Engineer: The target is a glutaredoxin-like protein from Eumetazoa, possibly a single domain of it.

Target sequence: MLLSQKPRLFRQFCSRKFRPVLTLFTKDQCPLCDEAKEALEPYKHRFELQEVDITAPENKVWFERYKYDIPVFHLNGQFLMMHRVNATLLEKHLNRSQ

Starting antibody Fv, each chain numbered sequentially: VH: QVQLQESGAEVMKPGASVKISCKATGYIFLYTFMEWMKQRPGGGLEYIGEIYPASGKTYYNEKFKGKATFTADTSSNTAYMQLSSLTSEDSAVYYCARMLTRDNYWGQGTTLTVSS VL: DIELTQSPATLSVTPGDSVSLSCRASQSVLVFLHWYQQKSHEPPRLLIKYASKLASGIPSRFSGSGSGTDFTLSINSVETEDFGMYFCGQNANNPWTFGGGTKLEIK

A model of the two together, with the target as the first chain:
């Protein structure tokens, strides 16, 4: 009986999630990176975009790893795609991570 | 100003190979794809493939695997497409292009005529 | 490969008319559908990217709409410079594919 009284506020609070974090590894003067951000525009409300400048001094590991392959995307810290946005893949993973 | 300048028209015999160049000026060559397109008389556009000069990675439309080979020279900002084993079916205008970046540009086109 | 079907094959219009060109994909390309214009003896140029985003330097009389499989390019009040070929192209899936084109010609 009292279980049915768990308020919708509690369920909303528990299901109120941070949007998944989409990390874009990029740099200044990267036309393909700019295009990739443009391609994400229809989906931008479904994630938080975090841009990582691989040329920043603190990002030497990312520079060495990705300097020939930017733009690179991670979703919630895991590699997702590179070079171009794969919208089908992105939607699939966004739907899973809710 | 962004410009893609292709090499000049070519007249070739069947069985030969040809190398078309595409020199980019006025933009960052390294971090964008260079796409290659074929257009035959009658107007249809066919995507041949692309190269990413930063990594040298390529993608070829399956229809053109074994026909086309892409390279890029980052010191001269020039992309190349080699077409091998030419036949009359290869007679077309070939474009290099940046199809979707901020400054969309196509080369002026390279007309290839393969006469038997 | 994703097939793009453009219709009509030819549109004959008078300057000042408004027109719509159709592009239908054989499977969903989401919004990864782009429109190009090609005039005689010129390379194509980009008009609309991602279904509805006007490319840099393109007049506002051009607009695009649609998503998934059905897309429309609209030209509001056609001008004499607009006559030529119009192609749709998709990059949702490799390879890029293009429609057969619509010829916009003066009536």
């Amino acid at each position: 009986m009292l279980l049915s009284q768990k308020p919708r506020l509690f369920r909303q609070f528990c299901s109120r999630k941070f949007r998944p974090v989409l990390t874009l590894f990029t740099k200044d003067q990267c036309p393909l990176c700019d295009e990739a951000k443009e391609a994400l525009e229809p989906y931008k409300h479904r994630f938080e975009l975090q841009e990582v400048d691989i040329t920043a001094p603190e990002n030497k590991v990312w520079f060495e790893r990705y300097k020939y392959d930017i733009p690179v995307f991670h979703l919630n810290g895991q590699f997702l795609m590179m070079h171009r946005v794969n919208a089908t893949l992105l939607e699939k993973h966004l739907n899973r991570s809710q | 100003q962004v410009q893609l300048q292709e090499s000049g028209a070519e007249v070739m015999k069947p069985g030969a190979s040809v190398k078309i160049s595409c020199k980019a000026t006025g933009y960052i060559f390294l971090y964008t794809f260079m796409e290659w397109m074929k257009q035959r008389p009658g107007g249809g556009l066919e995507y041949i493939g692309e190269i990413y000069p930063a990594s040298g990675k390529t993608y070829y439309n399956e229809k053109f695997k074994g026909k086309a080979t892409f390279t890029a020279d980052t010191s001269s900002n020039t992309a190349y497409m080699q077409l091998s084993s030419l036949t009359s079916e290869d007679s077309a205008v070939y474009y290099c292009a940046r199809m979707l970046t901020r400054d969309n540009y196509w080369g002026q086109g390279t007309t290839l005529t393969v006469s038997s | 490969d994703i097939e793009l079907t453009q219709s009509p094959a030819t549109l004959s219009v008078t300057p000042g008319d408004s027109v719509s060109l159709s592009c239908r994909a054989s499977q969903s390309v989401l919004v990864f559908l782009h429109w190009y214009q090609q005039k005689s003896h010129e390379p194509p140029r980009l008009l609309i990217k991602y279904a509805s985003k006007l490319a840099s330097g393109i007049p506002s009389r051009f607009s695009g709409s649609g998503s998934g499989t059905d897309f429309t390019l609209s030209i509001n009040s056609v001008e004499t410079e607009d006559f030529g070929m119009y192609f749709c192209g998709q990059n949702a899936n490799n390879p890029w594919t293009f429609g057969g084109g619509t010829k916009l010609e003066i009536k």

Analyst: All structures and outcomes here are computed predictions, not experimental measurements.

Engineer: What happens with HC tyrosine 52 to phenylalanine, alanine 54 to glycine, serine 55 to tyrosine and leucine 100 to tyrosine?

Analyst: Predicted affinity is far lower than at the start. Originally, the three CDR-H2 residues meet the target's Leu32, Tyr68, Ile70 and His83, while HC Leu100 touches its Glu35. The new complex cannot be modelled reliably, so the cause is unclear.

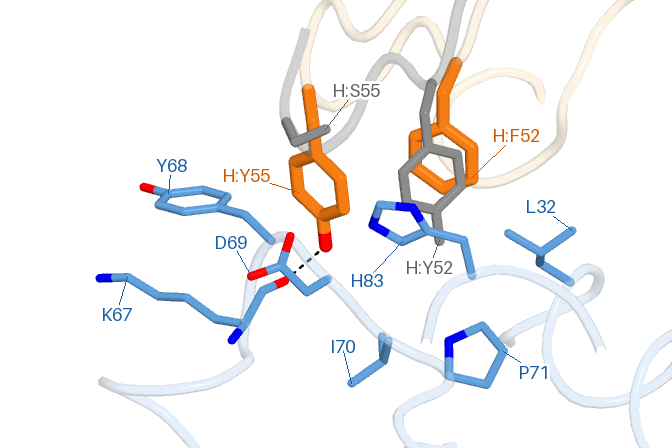
HC tyrosine 52 to phenylalanine and serine 55 to tyrosine near target Leu32, Tyr68 and Ile70, with old side chains gray, new ones orange and target residues blue. Here and below, any dashes link polar atoms that lie close in one sampled model; only those that persist from model to model count as bonds in the text.

Engineer: What about HC tyrosine 31 to alanine, threonine 32 to glutamine and tyrosine 52 to isoleucine, with LC lysine 49 to valine?

Analyst: That is predicted to diminish binding greatly. HC Tyr31 lay against the target's Lys27, Cys30 and Ile70, and LC Lys49, in the framework, formed a salt bridge with its Glu38. Losing aromatic rings and a charge plausibly hurts, but no dependable structure emerges.

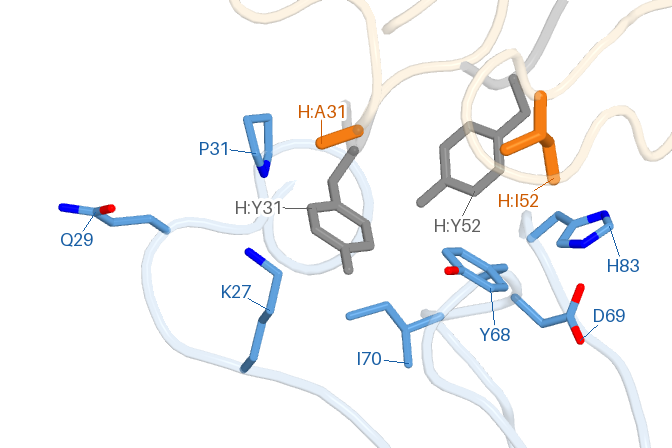
HC tyrosine 31 to alanine and tyrosine 52 to isoleucine, near target Lys27, Ile70 and His83.

Engineer: And HC tyrosine 52 to phenylalanine alone?

Analyst: It is computed to be strongly unfavorable. The ring still rests on the target's Leu32 and His83, but the hydrogen bond to its Ile70 backbone disappears. That suggests the hydroxyl matters, and could help explain the earlier designs replacing this tyrosine.

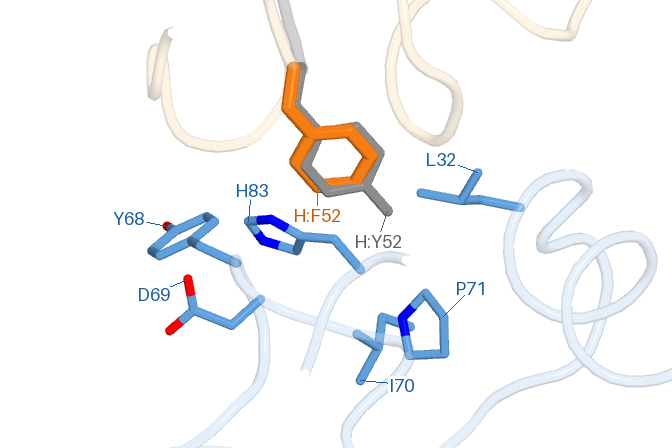
HC tyrosine 52 to phenylalanine, near target Leu32, Ile70 and His83.

Engineer: How about HC isoleucine 28 to valine and threonine 32 to tryptophan, with LC tyrosine 50 to isoleucine and lysine 53 to serine?

Analyst: This design is predicted to bind much more weakly. HC Ile28 covered the target's Gln29 and Pro31, while LC Tyr50 and Lys53 in CDR-L2 met its Glu38. Serine cannot keep the lysine's salt bridge, but the new arrangement is too uncertain to assign blame.

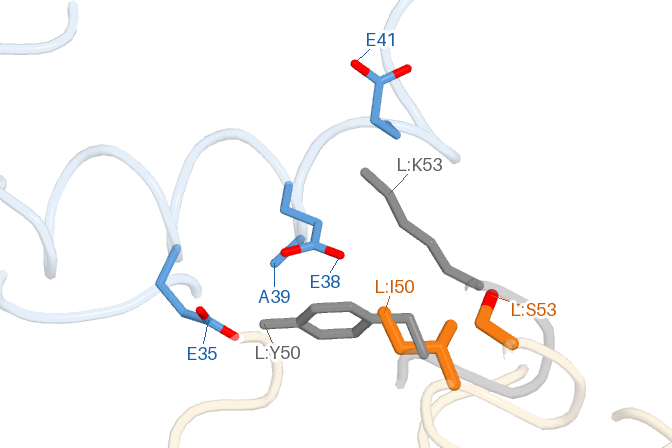
LC tyrosine 50 to isoleucine and lysine 53 to serine, near target Glu38 and Ala39.

Engineer: What does HC leucine 100 to threonine do in CDR-H3?

Analyst: Predicted affinity is lower. Threonine still touches the target's Glu35, and HC Thr101 gains a hydrogen bond to its Glu38. However, LC Lys53 loses its salt bridge to that glutamate, probably a poor trade.

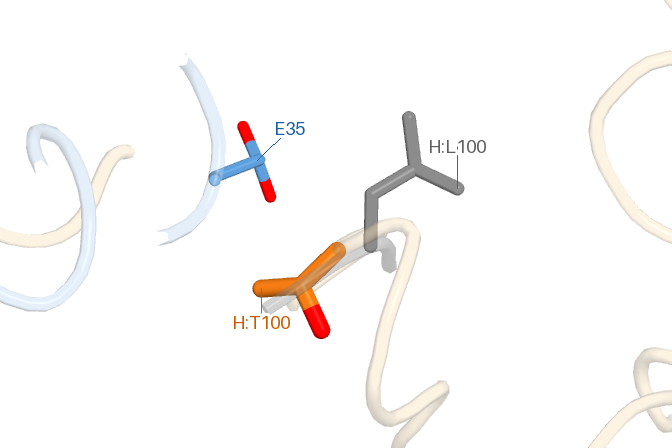
HC leucine 100 to threonine, beside target Glu35.

Engineer: And HC tyrosine 31 to tryptophan in CDR-H1?

Analyst: That is predicted to be neutral. Tryptophan keeps the packing on the target's Lys27, Cys30 and Ile70 and the backbone hydrogen bond with its Leu32. The bond to the target's Lys67 backbone goes, so a large ring seems more important than the hydroxyl. The starting design stays.

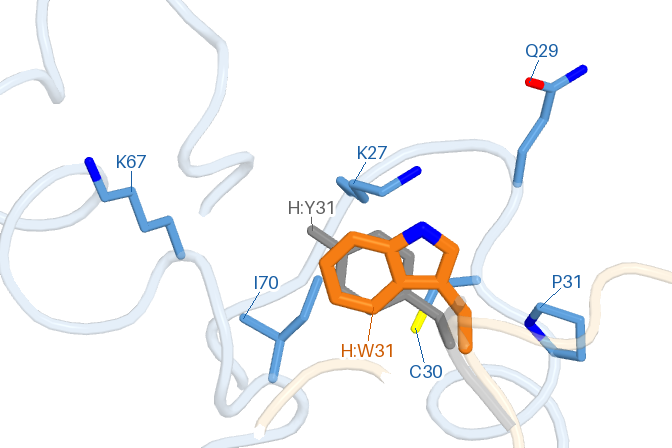
HC tyrosine 31 to tryptophan, near target Lys27, Cys30, Lys67 and Ile70.

Engineer: What about HC methionine 99 to leucine with LC valine 31 to leucine?

Analyst: The pair is predicted to boost binding and becomes the best design so far. In CDR-L1, valine only grazed the target's Pro42, whereas the longer leucine settles against it. Neither residue at HC 99 makes lasting contact. Added hydrophobic packing may help, though neither substitution is isolated.

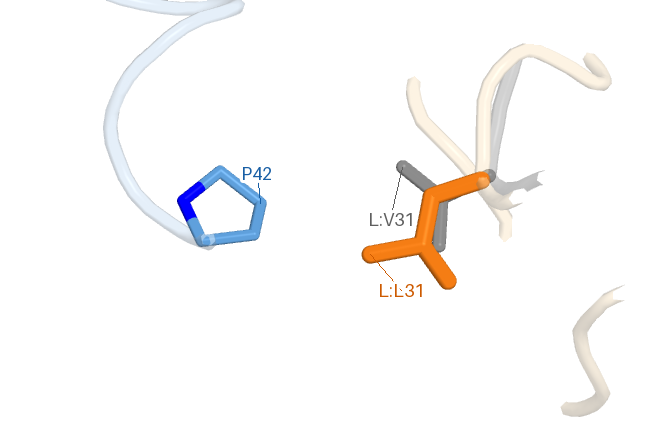
LC valine 31 to leucine, beside target Pro42.

Engineer: On that background, what does HC phenylalanine 33 to leucine do?

Analyst: It is predicted to be beneficial and is carried forward. The smaller CDR-H1 side chain keeps the target's Leu32 but leaves its His83 and Arg84. HC Arg98 gains a salt bridge to the target's Glu35, and LC Phe32 reaches its Tyr43, so the interface may settle better. HC Tyr52 loses its hydrogen bond, however, so that bond alone cannot explain the tyrosine's value.

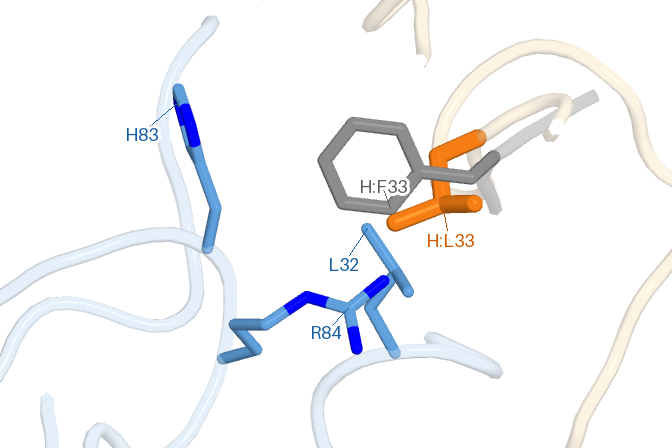
HC phenylalanine 33 to leucine, near target Leu32, His83 and Arg84.

Engineer: And HC leucine 33 to proline with leucine 100 to glutamine?

Analyst: Predicted affinity is much lower than for the best design so far. Both new residues touch the target's Leu32, but HC Tyr31 loses its backbone bond there and its packing on target Lys27 and Cys30. Proline may distort CDR-H1, though glutamine could also contribute.

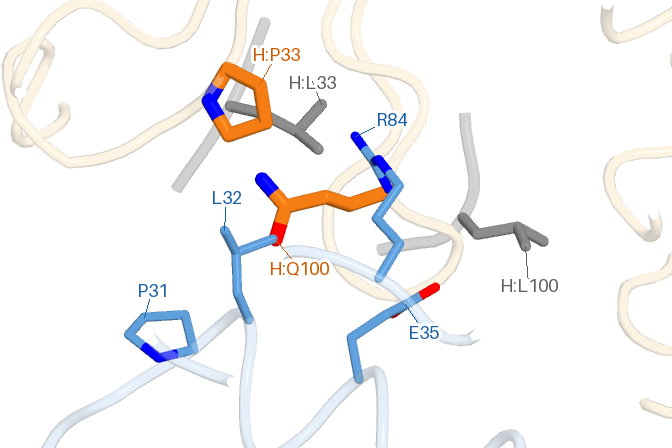
HC leucine 33 to proline and leucine 100 to glutamine, near target Leu32 and Glu35.

Engineer: How does HC arginine 102 to lysine fare?

Analyst: Predicted affinity is essentially unchanged, so it is not kept. The positive charge remains, and neither side chain engages the target consistently.

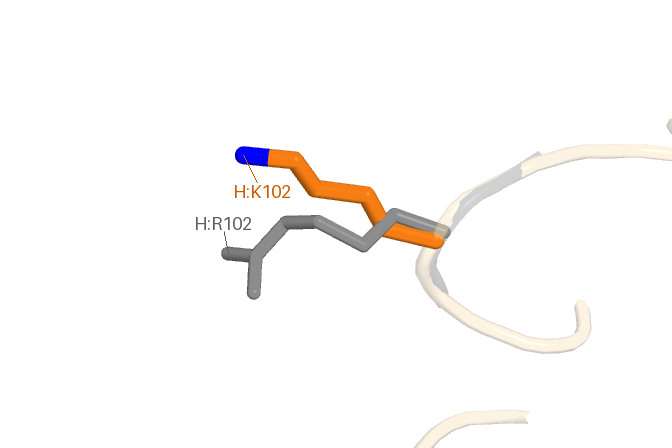
HC arginine 102 to lysine, with no target residue close enough to draw.

Engineer: What about LC asparagine 93 to aspartate and proline 95 to isoleucine, in CDR-L3?

Analyst: Together they are predicted to be neutral. Asparagine rested on the target's Thr88, while aspartate only brushes it and Asn86. LC Asn94 gains contact with the target's Arg84 and Asn86, but LC Phe32 leaves its Val85, perhaps cancelling the gain.

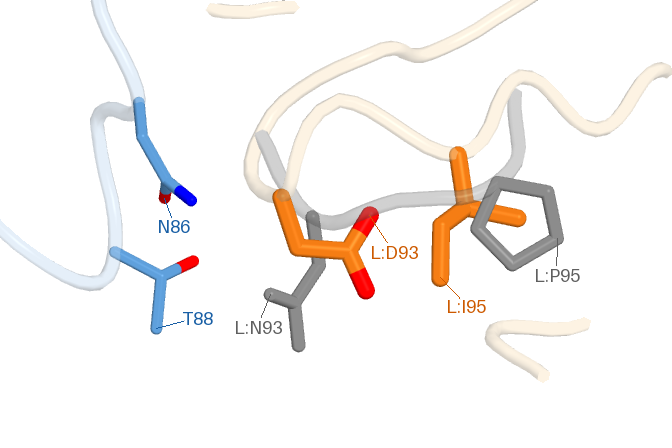
LC asparagine 93 to aspartate and proline 95 to isoleucine, near target Asn86 and Thr88.

Engineer: And LC proline 95 to isoleucine alone?

Analyst: Predicted binding again stays about level, and the substitution is dropped. Neither residue holds onto the target. The same LC Asn94 contacts appear, apparently without benefit.

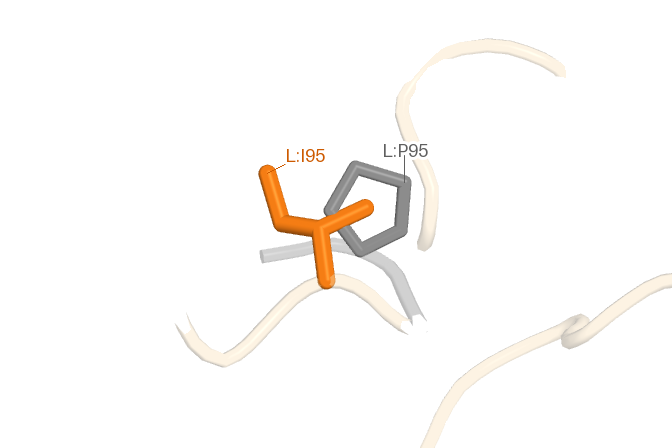
LC proline 95 to isoleucine, with no target residue within drawing range.

Engineer: What about HC arginine 102 to lysine, aspartate 103 to asparagine and asparagine 104 to aspartate, with LC asparagine 93 to aspartate?

Analyst: This design is predicted to bind more tightly and becomes the best design so far. LC Asp93 hydrogen-bonds to the target's Asn86 and rests on its Thr88. HC Leu33 reaches the target's His83 and Arg84, although HC Glu50 and Arg98 lose salt bridges. The substituted CDR-H3 residues make no stable target contact and may act through loop shape. No single substitution earns the credit, especially as those at HC 102 and LC 93 appeared in neutral designs.

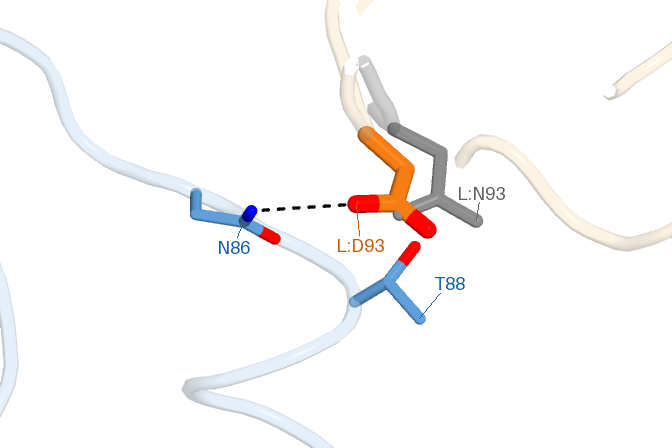
LC asparagine 93 to aspartate, beside target Asn86 and Thr88.

Engineer: And LC phenylalanine 32 to leucine with asparagine 91 to leucine?

Analyst: These are predicted to be highly deleterious. Phenylalanine spanned the target's Ala39, Tyr43, Val85 and Ala87, while leucine reaches only Ala87. LC 91 loses its faint contact too. This hydrophobic patch probably needs the broad ring, though the substitutions come together.

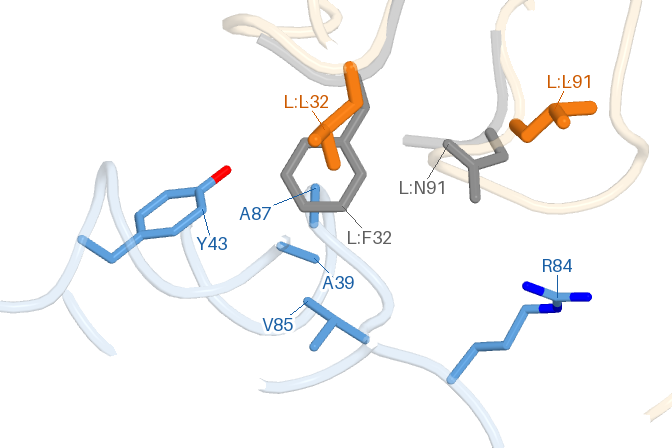
LC phenylalanine 32 to leucine and asparagine 91 to leucine, near target Ala39, Tyr43, Val85 and Ala87.

Engineer: What about HC leucine 33 to tyrosine, proline 53 to asparagine and leucine 99 to methionine, with LC leucine 31 to valine?

Analyst: The set is computed to be very unfavorable. HC Tyr33 adds a hydrogen bond to the target's His83, and HC 99 keeps its backbone bond to target Arg84. However, LC Val31 loses the target's Tyr43, and HC Tyr52 leaves its Tyr68. Crowding at HC 33, a looser CDR-H2 or the shorter valine could each contribute.

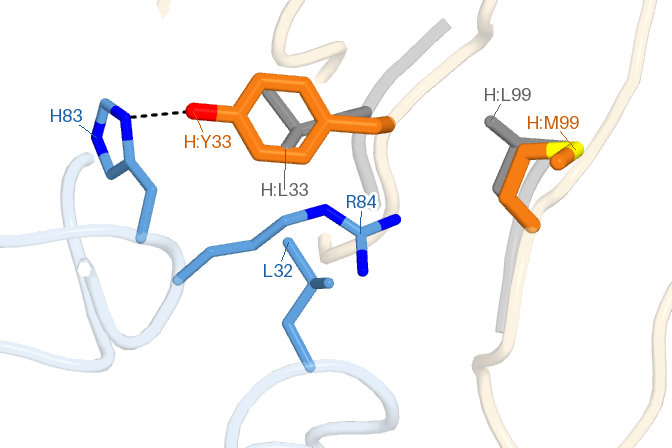
HC leucine 33 to tyrosine and leucine 99 to methionine, near target Leu32, His83 and Arg84.

Engineer: Which design is best overall?

Analyst: The one carrying HC Leu33, Leu99, Lys102, Asn103 and Asp104 with LC Leu31 and Asp93. Its predicted affinity is far higher than at the start, and its interface is modelled confidently.

Final sequence: VH: QVQLQESGAEVMKPGASVKISCKATGYIFLYTLMEWMKQRPGGGLEYIGEIYPASGKTYYNEKFKGKATFTADTSSNTAYMQLSSLTSEDSAVYYCARLLTKNDYWGQGTTLTVSS VL: DIELTQSPATLSVTPGDSVSLSCRASQSVLLFLHWYQQKSHEPPRLLIKYASKLASGIPSRFSGSGSGTDFTLSINSVETEDFGMYFCGQNADNPWTFGGGTKLEIK

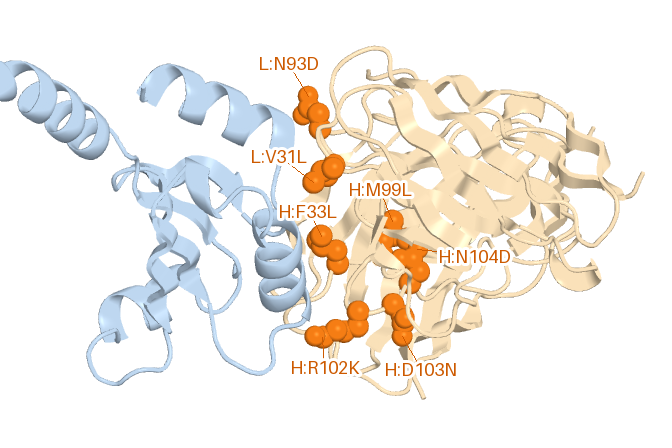
The final complex, with the target pale blue, the binder pale orange and side chains differing from the start as orange spheres.

Engineer: What does this target want from a binder?

Analyst: The predictions favor a large aromatic at HC 31 against the target's Lys27, Cys30 and Ile70, tyrosine at HC 52 near its Ile70 and His83, and leucine at HC 33 against its Leu32. Less directly, they favor LC Leu31 and Phe32 over the target's hydrophobic patch around Pro42, Tyr43 and Ala87.

The modelled interface also pairs charges: LC Lys49 and Lys53 with target Glu38, HC Lys57 with target Asp69, and HC Glu35 with target Arg84. LC Asp93 adds a hydrogen bond to target Asn86.

The predictions argue against removing the HC Tyr52 hydroxyl or putting threonine at HC 100. More tentatively, they disfavor proline or tyrosine at HC 33, shrinking the aromatics at HC 31 and LC 32, and removing the lysines facing the target's Glu38.